How do you get a helix to hold on to a sheet of greasy side chains bordered by loops and charges? That was the problem posed by this site on a cupin domain-containing protein from Clostridia, and the starting point was a 65-residue minibinder.

Here is the target: MELKTRFSTDTAHKAHQDTILASDVLPAGMKAPFDHAWGYLDAPGEMEYHKHNKEEVYFFFQGDGFVRIDGEEIPVTVGDVVRIPPDAMHTVVNRKHQKLLWAALWWPVTE

And here is the starting binder: SSGLSPEQILLMIEVILSLAAGIGAEVFRLFKRKFRSFIEKNYGDNPEMKKEFEEIIEELEEENQ

Backbone model:
């Protein structure tokens, strides 16, 4: 049986040098082969520009914005999926006074 | 390749589709379409992956009537 979950600002916390709100995607105590977090911006701004040596994918659930990867901006909207290459500098950019919501899943690079 | 096994990919798909269903039918349909295309493109010659993917869709649509 699958339990429905969704993002809530009531349970979110500041993340990435306080540039976004984030929270767990999966219920507490659930184990998965990937790490996970919601990311959220509700006004113009951008996530801390960063990188890590991980496989990562973003899924966009609400809003319009951009993902910047190694200087290239890619427009995104609901339903879009963006792969983040390992060690690529990346961020999410919101240029509107509206909600931009995405889920990030990431896991260790293998081979 | 992502480095995930077929089972791990199906789990990821199920998680994302479950979240989408919680948001609404339109978001669910968008991700369903994206993942169906992904499965055909990358696992089109794998009947078990295709079967398991469609079972996930069926279960989620039954739960979210």
């Amino acid at each position: 049986m699958e339990l429905k979950t969704r993002f809530s600002t009531d349970t979110a916390h500041k993340a990435h040098q306080d540039t976004i709100l984030a929270s767990d995607v999966l219920p507490a105590g659930m184990k998965a082969p990937f790490d996970h977090a919601w990311g959220y911006l509700d006004a113009p701004g951008e996530m801390e520009y960063h990188k890590h040596n991980k496989e990562e994918v973003y899924f966009f659930f609400q809003g319009d914005g951009f993902v910047r990867i190694d200087g290239e901006e890619i427009p995104v909207t609901v339903g879009d999926v963006v792969r983040i290459p390992p060690d690529a500098m990346h961020t999410v950019v919101n240029r509107k006074h509206q909600k931009l919501l995405w889920a990030a899943l990431w896991w260790p690079v293998t081979e | 390749s992502s480095g995930l096994s077929p089972e791990q990919i199906l789990l990821m798909i199920e998680v994302i589709l479950s979240l989408a269903a919680g948001i609404g039918a339109e978001v669910f349909r968008l991700f369903k379409r994206k993942f169906r295309s992904f499965i055909e493109k990358n696992y089109g010659d794998n009947p078990e992956m295709k079967k398991e993917f469609e079972e996930i869709i069926e279960e989620l649509e039954e739960e979210n009537q």

Every structure and binding effect here was computed, and would need confirming at the bench.

The binder's first helix lay against the target's F34, F59, F61 and L105, its second reached V78 through D80, and its N-terminal loop met W107. Each design was made from the best one so far, which we'll call the template.

## Design 1: S2→D + M12→E

The S2→D + M12→E variant, set against the template, was predicted to be a far weaker binder. The binder's S2 had made a backbone hydrogen bond to the target's W107, while M12 nestled among F34, F59, L105 and W107. No reliable pose emerged. Burying a carboxylate among those oily residues was the likelier problem, and we kept the template.

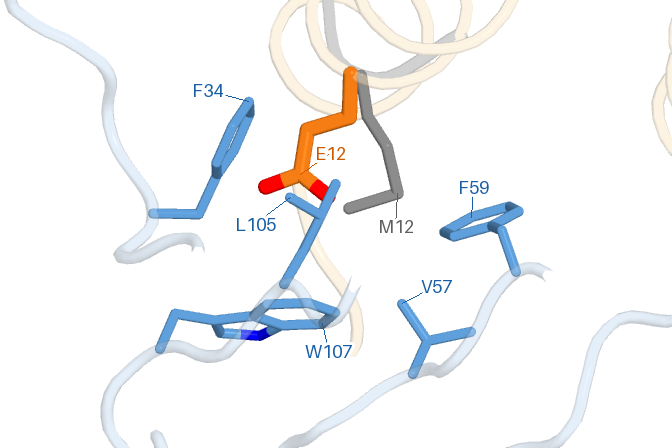
M12→E, laid onto the earlier pose near F34, F59, L105 and W107, with the old side chain gray, the new one orange and target residues blue. Throughout, dashed lines are the polar contacts of just the one model drawn; a bond that most other predictions lack is treated as absent in the text.

## Design 2: I16→N + L19→F

I16→N + L19→F made the binder hold the target far worse in the prediction. I16 had rested on the target's F59, F61 and L105, and L19 on T5, V25, W38 and F61. The variant could not be placed with confidence and was dropped. An amide may have lacked partners at 16, or a ring may have crowded 19.

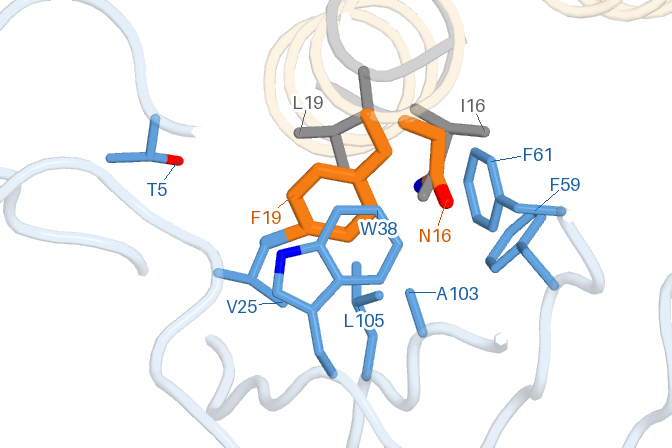
I16→N + L19→F beside the target's V25, W38, F59, F61 and L105.

## Design 3: S2→K + G22→D

For S2→K + G22→D, we expected binding to be stronger than the template's. G22 had only grazed the target's K4, whereas aspartate formed salt bridges with both K4 and R6. The binder's new K2 merely brushed T110, without the old bond to W107. Elsewhere, the binder's M12 left W107 and its K34 lost a salt bridge to D80. The new charge pairing plausibly outweighed those losses, though it was never tested alone. Both changes entered the template.

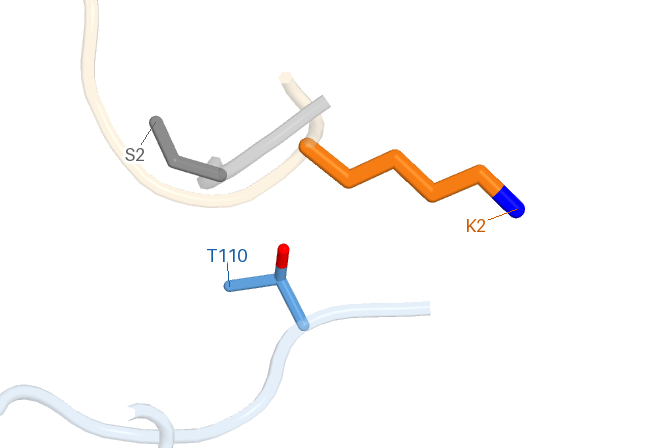
S2→K near the target's T110, with the old binder laid onto the new pose.

## Design 4: Q8→L + L30→F

The Q8→L + L30→F variant came out as a much weaker predicted binder than the template. Q8 had leaned on the target's P33, and L30, in the second helix, on V78 and G79. With no trustworthy pose, the contacts could not tell us which change hurt. Neither was kept.

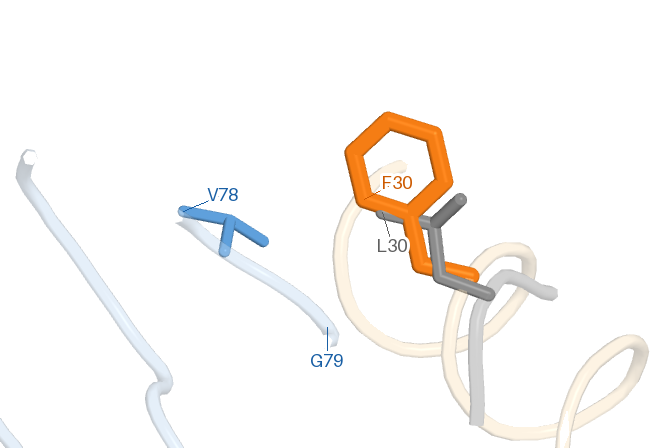
L30→F beside the target's V78 and G79.

## Design 5: M12→N + F35→W

M12→N + F35→W made the modelled binding far worse, and both were discarded. The binder's M12 and F35 had shared the target's F59, with M12 also reaching F34 and L105. The variant found no dependable position. Again a polar group at 12 had accompanied a large loss, although the bigger ring at 35 could also have contributed.

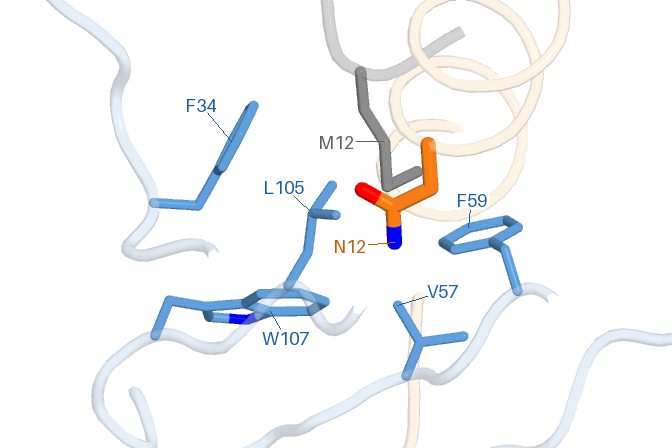
M12→N among the target's F34, V57, F59, L105 and W107.

## Design 6: V27→K + K34→Y

With V27→K + K34→Y, we expected binding to fall far below the template's. V27 had sat against the target's V78, while the binder's K34 only skimmed G79, D80 and V81. The pose became uncertain. Perhaps a long, charged lysine suited valine's small hydrophobic contact poorly, but tyrosine could not be cleared. The template stood.

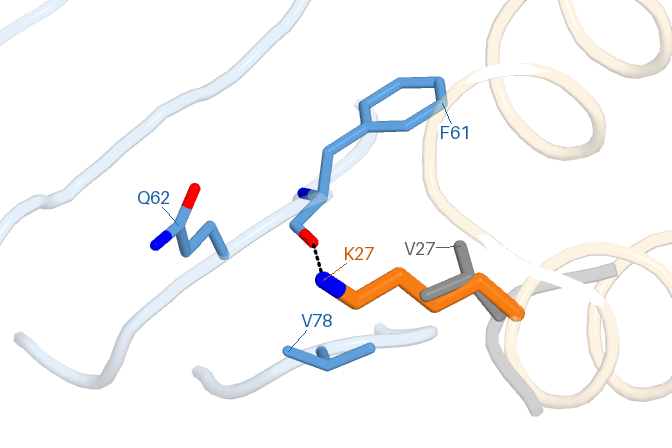
V27→K near the target's F61, Q62 and V78.

## Design 7: E7→S + L19→K

The E7→S + L19→K variant was predicted to be a stronger binder than the template. Position 7 made no lasting contact before or after. At 19, lysine preserved leucine's packing against the target's V25, W38 and F61, and added hydrogen bonds to the backbone of T5 and V25.

Think of lysine as a greasy stalk with a charged tip: the stalk can lie along rings while the tip reaches backbone carbonyls. That probably explained the gain, though the changes came together, and we carried both forward.

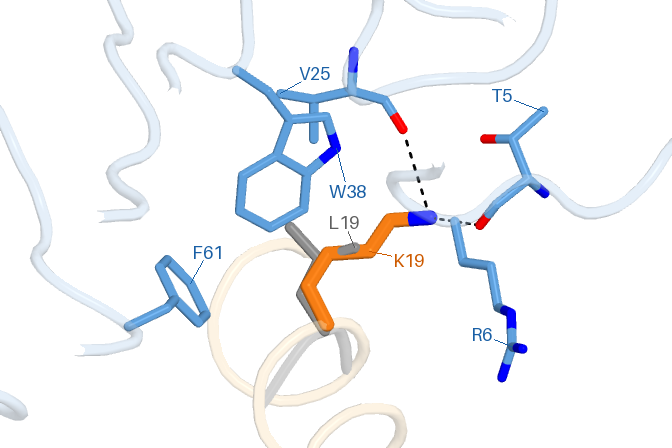
L19→K among the target's T5, R6, V25, W38 and F61.

## Design 8: L4→P

L4→P, on its own, made the predicted binding far worse. Proline still touched the target's W107, as leucine had. But the binder's K2, which in this template made a backbone hydrogen bond to W107, lost it, and M12 traded F59 for W107. Proline restricts the backbone, so it may have pulled the loop out of position. We kept leucine.

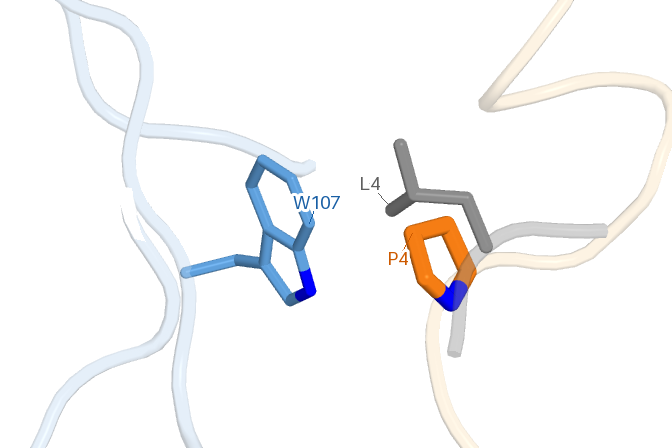
L4→P against the target's W107.

## Design 9: V15→D + I23→N

For V15→D + I23→N, the expected binding was much weaker than the template's. V15 had covered the target's L26, and I23 had met F61. Both contacts were hydrophobic, and both replacements would be costly to strip of water. That may be why no convincing pose appeared, and the pair was dropped.

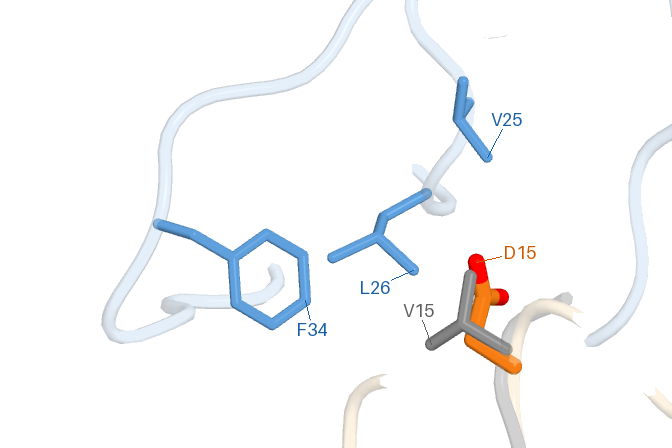
V15→D near the target's V25, L26 and F34.

## Design 10: L11→Y + I16→F

The L11→Y + I16→F variant was computed to be a far weaker binder than the template. L11 had fitted against the target's A32, P33 and F34, and I16 against F59, F61 and L105. The variant had no well-defined placement, perhaps because one or both rings needed more room than was available. Neither change stayed.

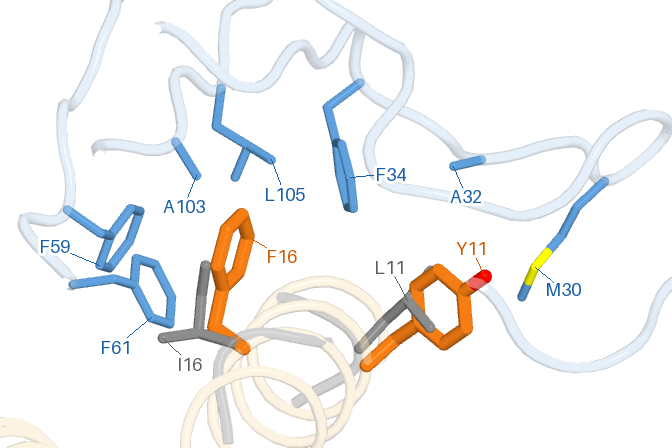
L11→Y + I16→F near the target's A32, F34, F59, F61 and L105.

## Design 11: I16→L

I16→L made the binder engage the target far worse in the model. Leucine retained the target's F59 and F61 but lost L105. These side chains are isomers, differing only in where they branch, so shape seemed to matter here beyond greasiness. That also fitted the earlier losses involving asparagine and phenylalanine. Isoleucine stayed.

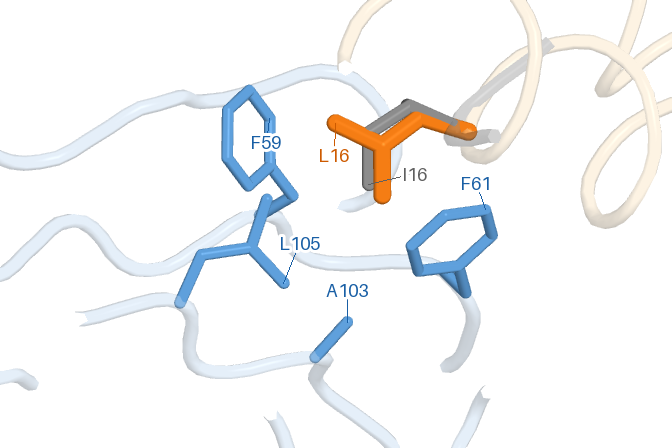
I16→L beside the target's F59, F61, A103 and L105.

## Design 12: K19→E + F35→M

For K19→E + F35→M, we expected weaker binding than the template's. Glutamate still lay along the target's V25, W38 and F61, but the hydrogen bonds to the T5 and V25 backbone vanished, as you'd anticipate when a donor becomes an acceptor. Methionine maintained the contact with F59, and the binder's M12 regained W107. The missing bonds seemed the likelier cause, and the template was unchanged.

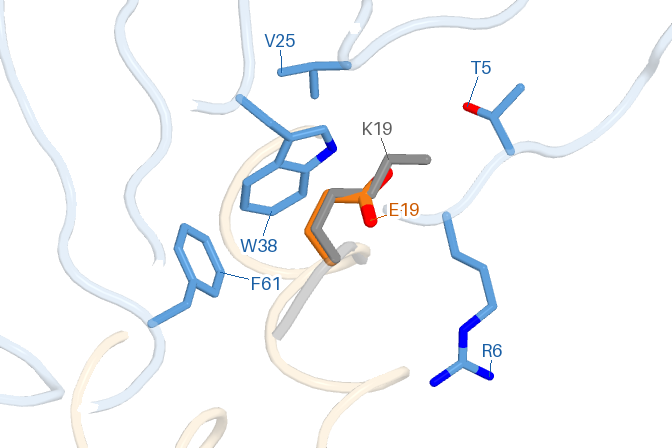
K19→E among the target's T5, R6, V25, W38 and F61.

## Design 13: L11→I + M12→Y

The L11→I + M12→Y variant was a far weaker predicted binder than the template, and was set aside. L11 had lain along the target's A32, P33 and F34, and M12 had reached F34, F59 and L105. No credible pose remained. Methionine's slim, flexible chain may have fitted where charged, polar and bulky replacements could not, although each had come with a second change.

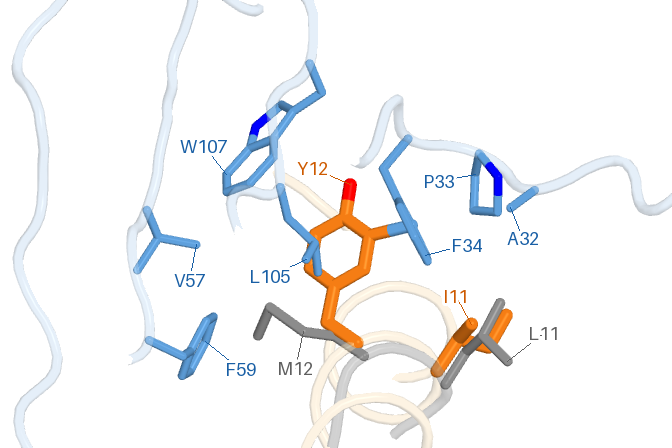
L11→I + M12→Y near the target's P33, F34, F59, L105 and W107.

## Design 14: I23→F

I23→F made the binder hold the target better in the prediction. Isoleucine had contacted the target's F61; phenylalanine kept that contact and extended to L101. The binder's K34 also recovered its salt bridge with D80. Here a single change earned the credit, probably by covering more hydrophobic surface, and it joined the template.

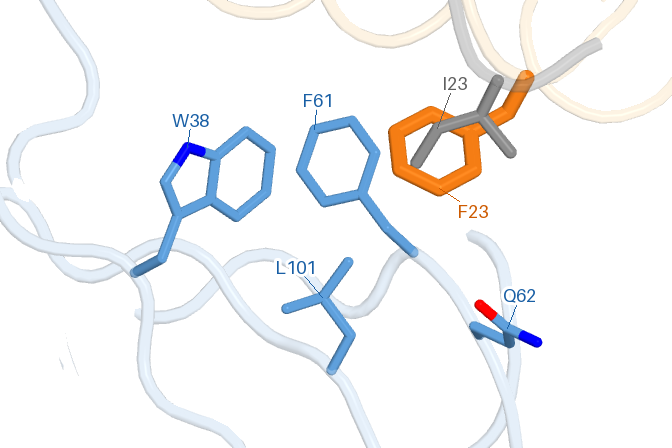
I23→F among the target's W38, F61, Q62 and L101.

## Design 15: F31→L

For F31→L, we expected binding on par with the template's. Leucine held on to the target's F61 and G79 but gave up F59, F60 and V81. Around it, the binder's A20 and V27 picked up F61 and F23 reached Q62, while M12 lost F59 and I16 lost F61. The repacking apparently balanced out, so we kept phenylalanine.

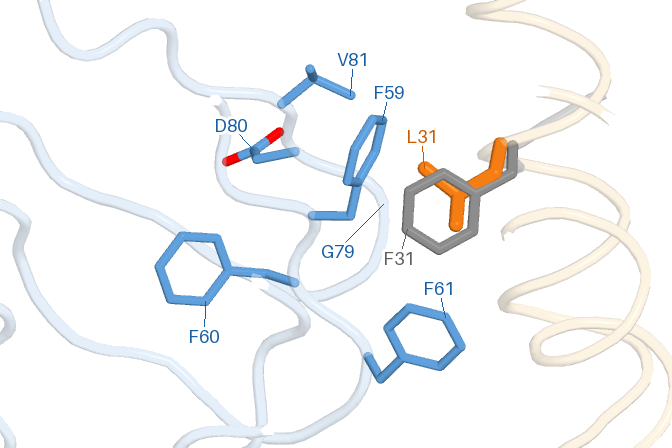
F31→L beside the target's F59, F60, F61, G79 and V81.

## Design 16: F23→S + L30→F

The F23→S + L30→F variant was predicted to be a weaker binder than the template, and was not kept. Serine lost the target's L101 and scarcely reached F61. The binder's D22 lost its hold on R6, while V27 gained F61. F30 touched V78 and G79 just as leucine had, so losing the ring at 23 seemed the likelier cause. Since F30 could sit in an intact pose, suspicion for design 4 shifted toward Q8→L, though the templates differed.

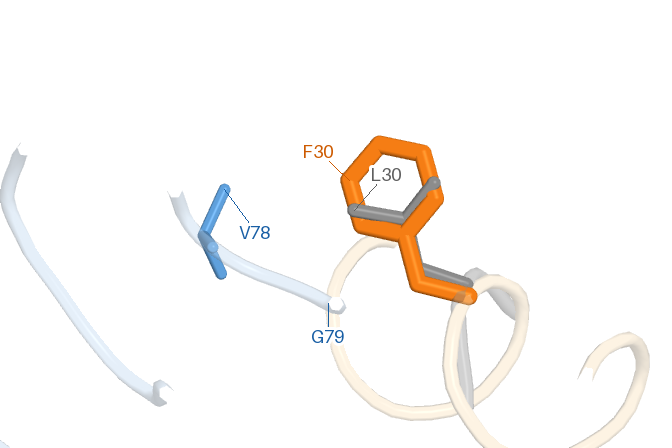
L30→F against the target's V78 and G79.

## What this target wanted

The best binder was design 14, carrying S2→K + E7→S + L19→K + G22→D + I23→F, and its predicted binding was far better than the start's, with a confidently modelled interface.

Here is its sequence: SKGLSPSQILLMIEVILSKAADFGAEVFRLFKRKFRSFIEKNYGDNPEMKKEFEEIIEELEEENQ

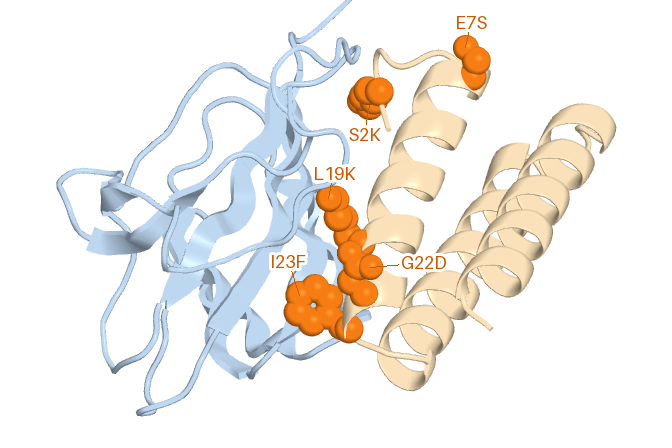
The whole final complex, with the target pale blue, the binder pale orange and side chains that differ from the start as orange spheres.

The predictions favored a closely fitted hydrophobic core on the first helix: L11, M12, V15 and especially I16, facing the target's L26, F34, F59, F61 and L105. A larger ring paid off at binder position 23, where it reached L101. On the second helix, V27, L30, F31 and F35 supplied further hydrophobic cover, and leucine served about as well at 31.

At the rim, the predictions favored polar groups with specific partners: the binder's K19 donating to the T5 and V25 backbone, and D22 pairing with the target's K4 and R6. The binder's K34 also paired with D80.

They argued against proline at binder position 4, beside the target's W107, and against even a change of branching at 16. More tentatively, since those changes came in pairs, they disfavored polar or bulky residues in the first helix's core, a small polar residue at 23 and an acid at 19.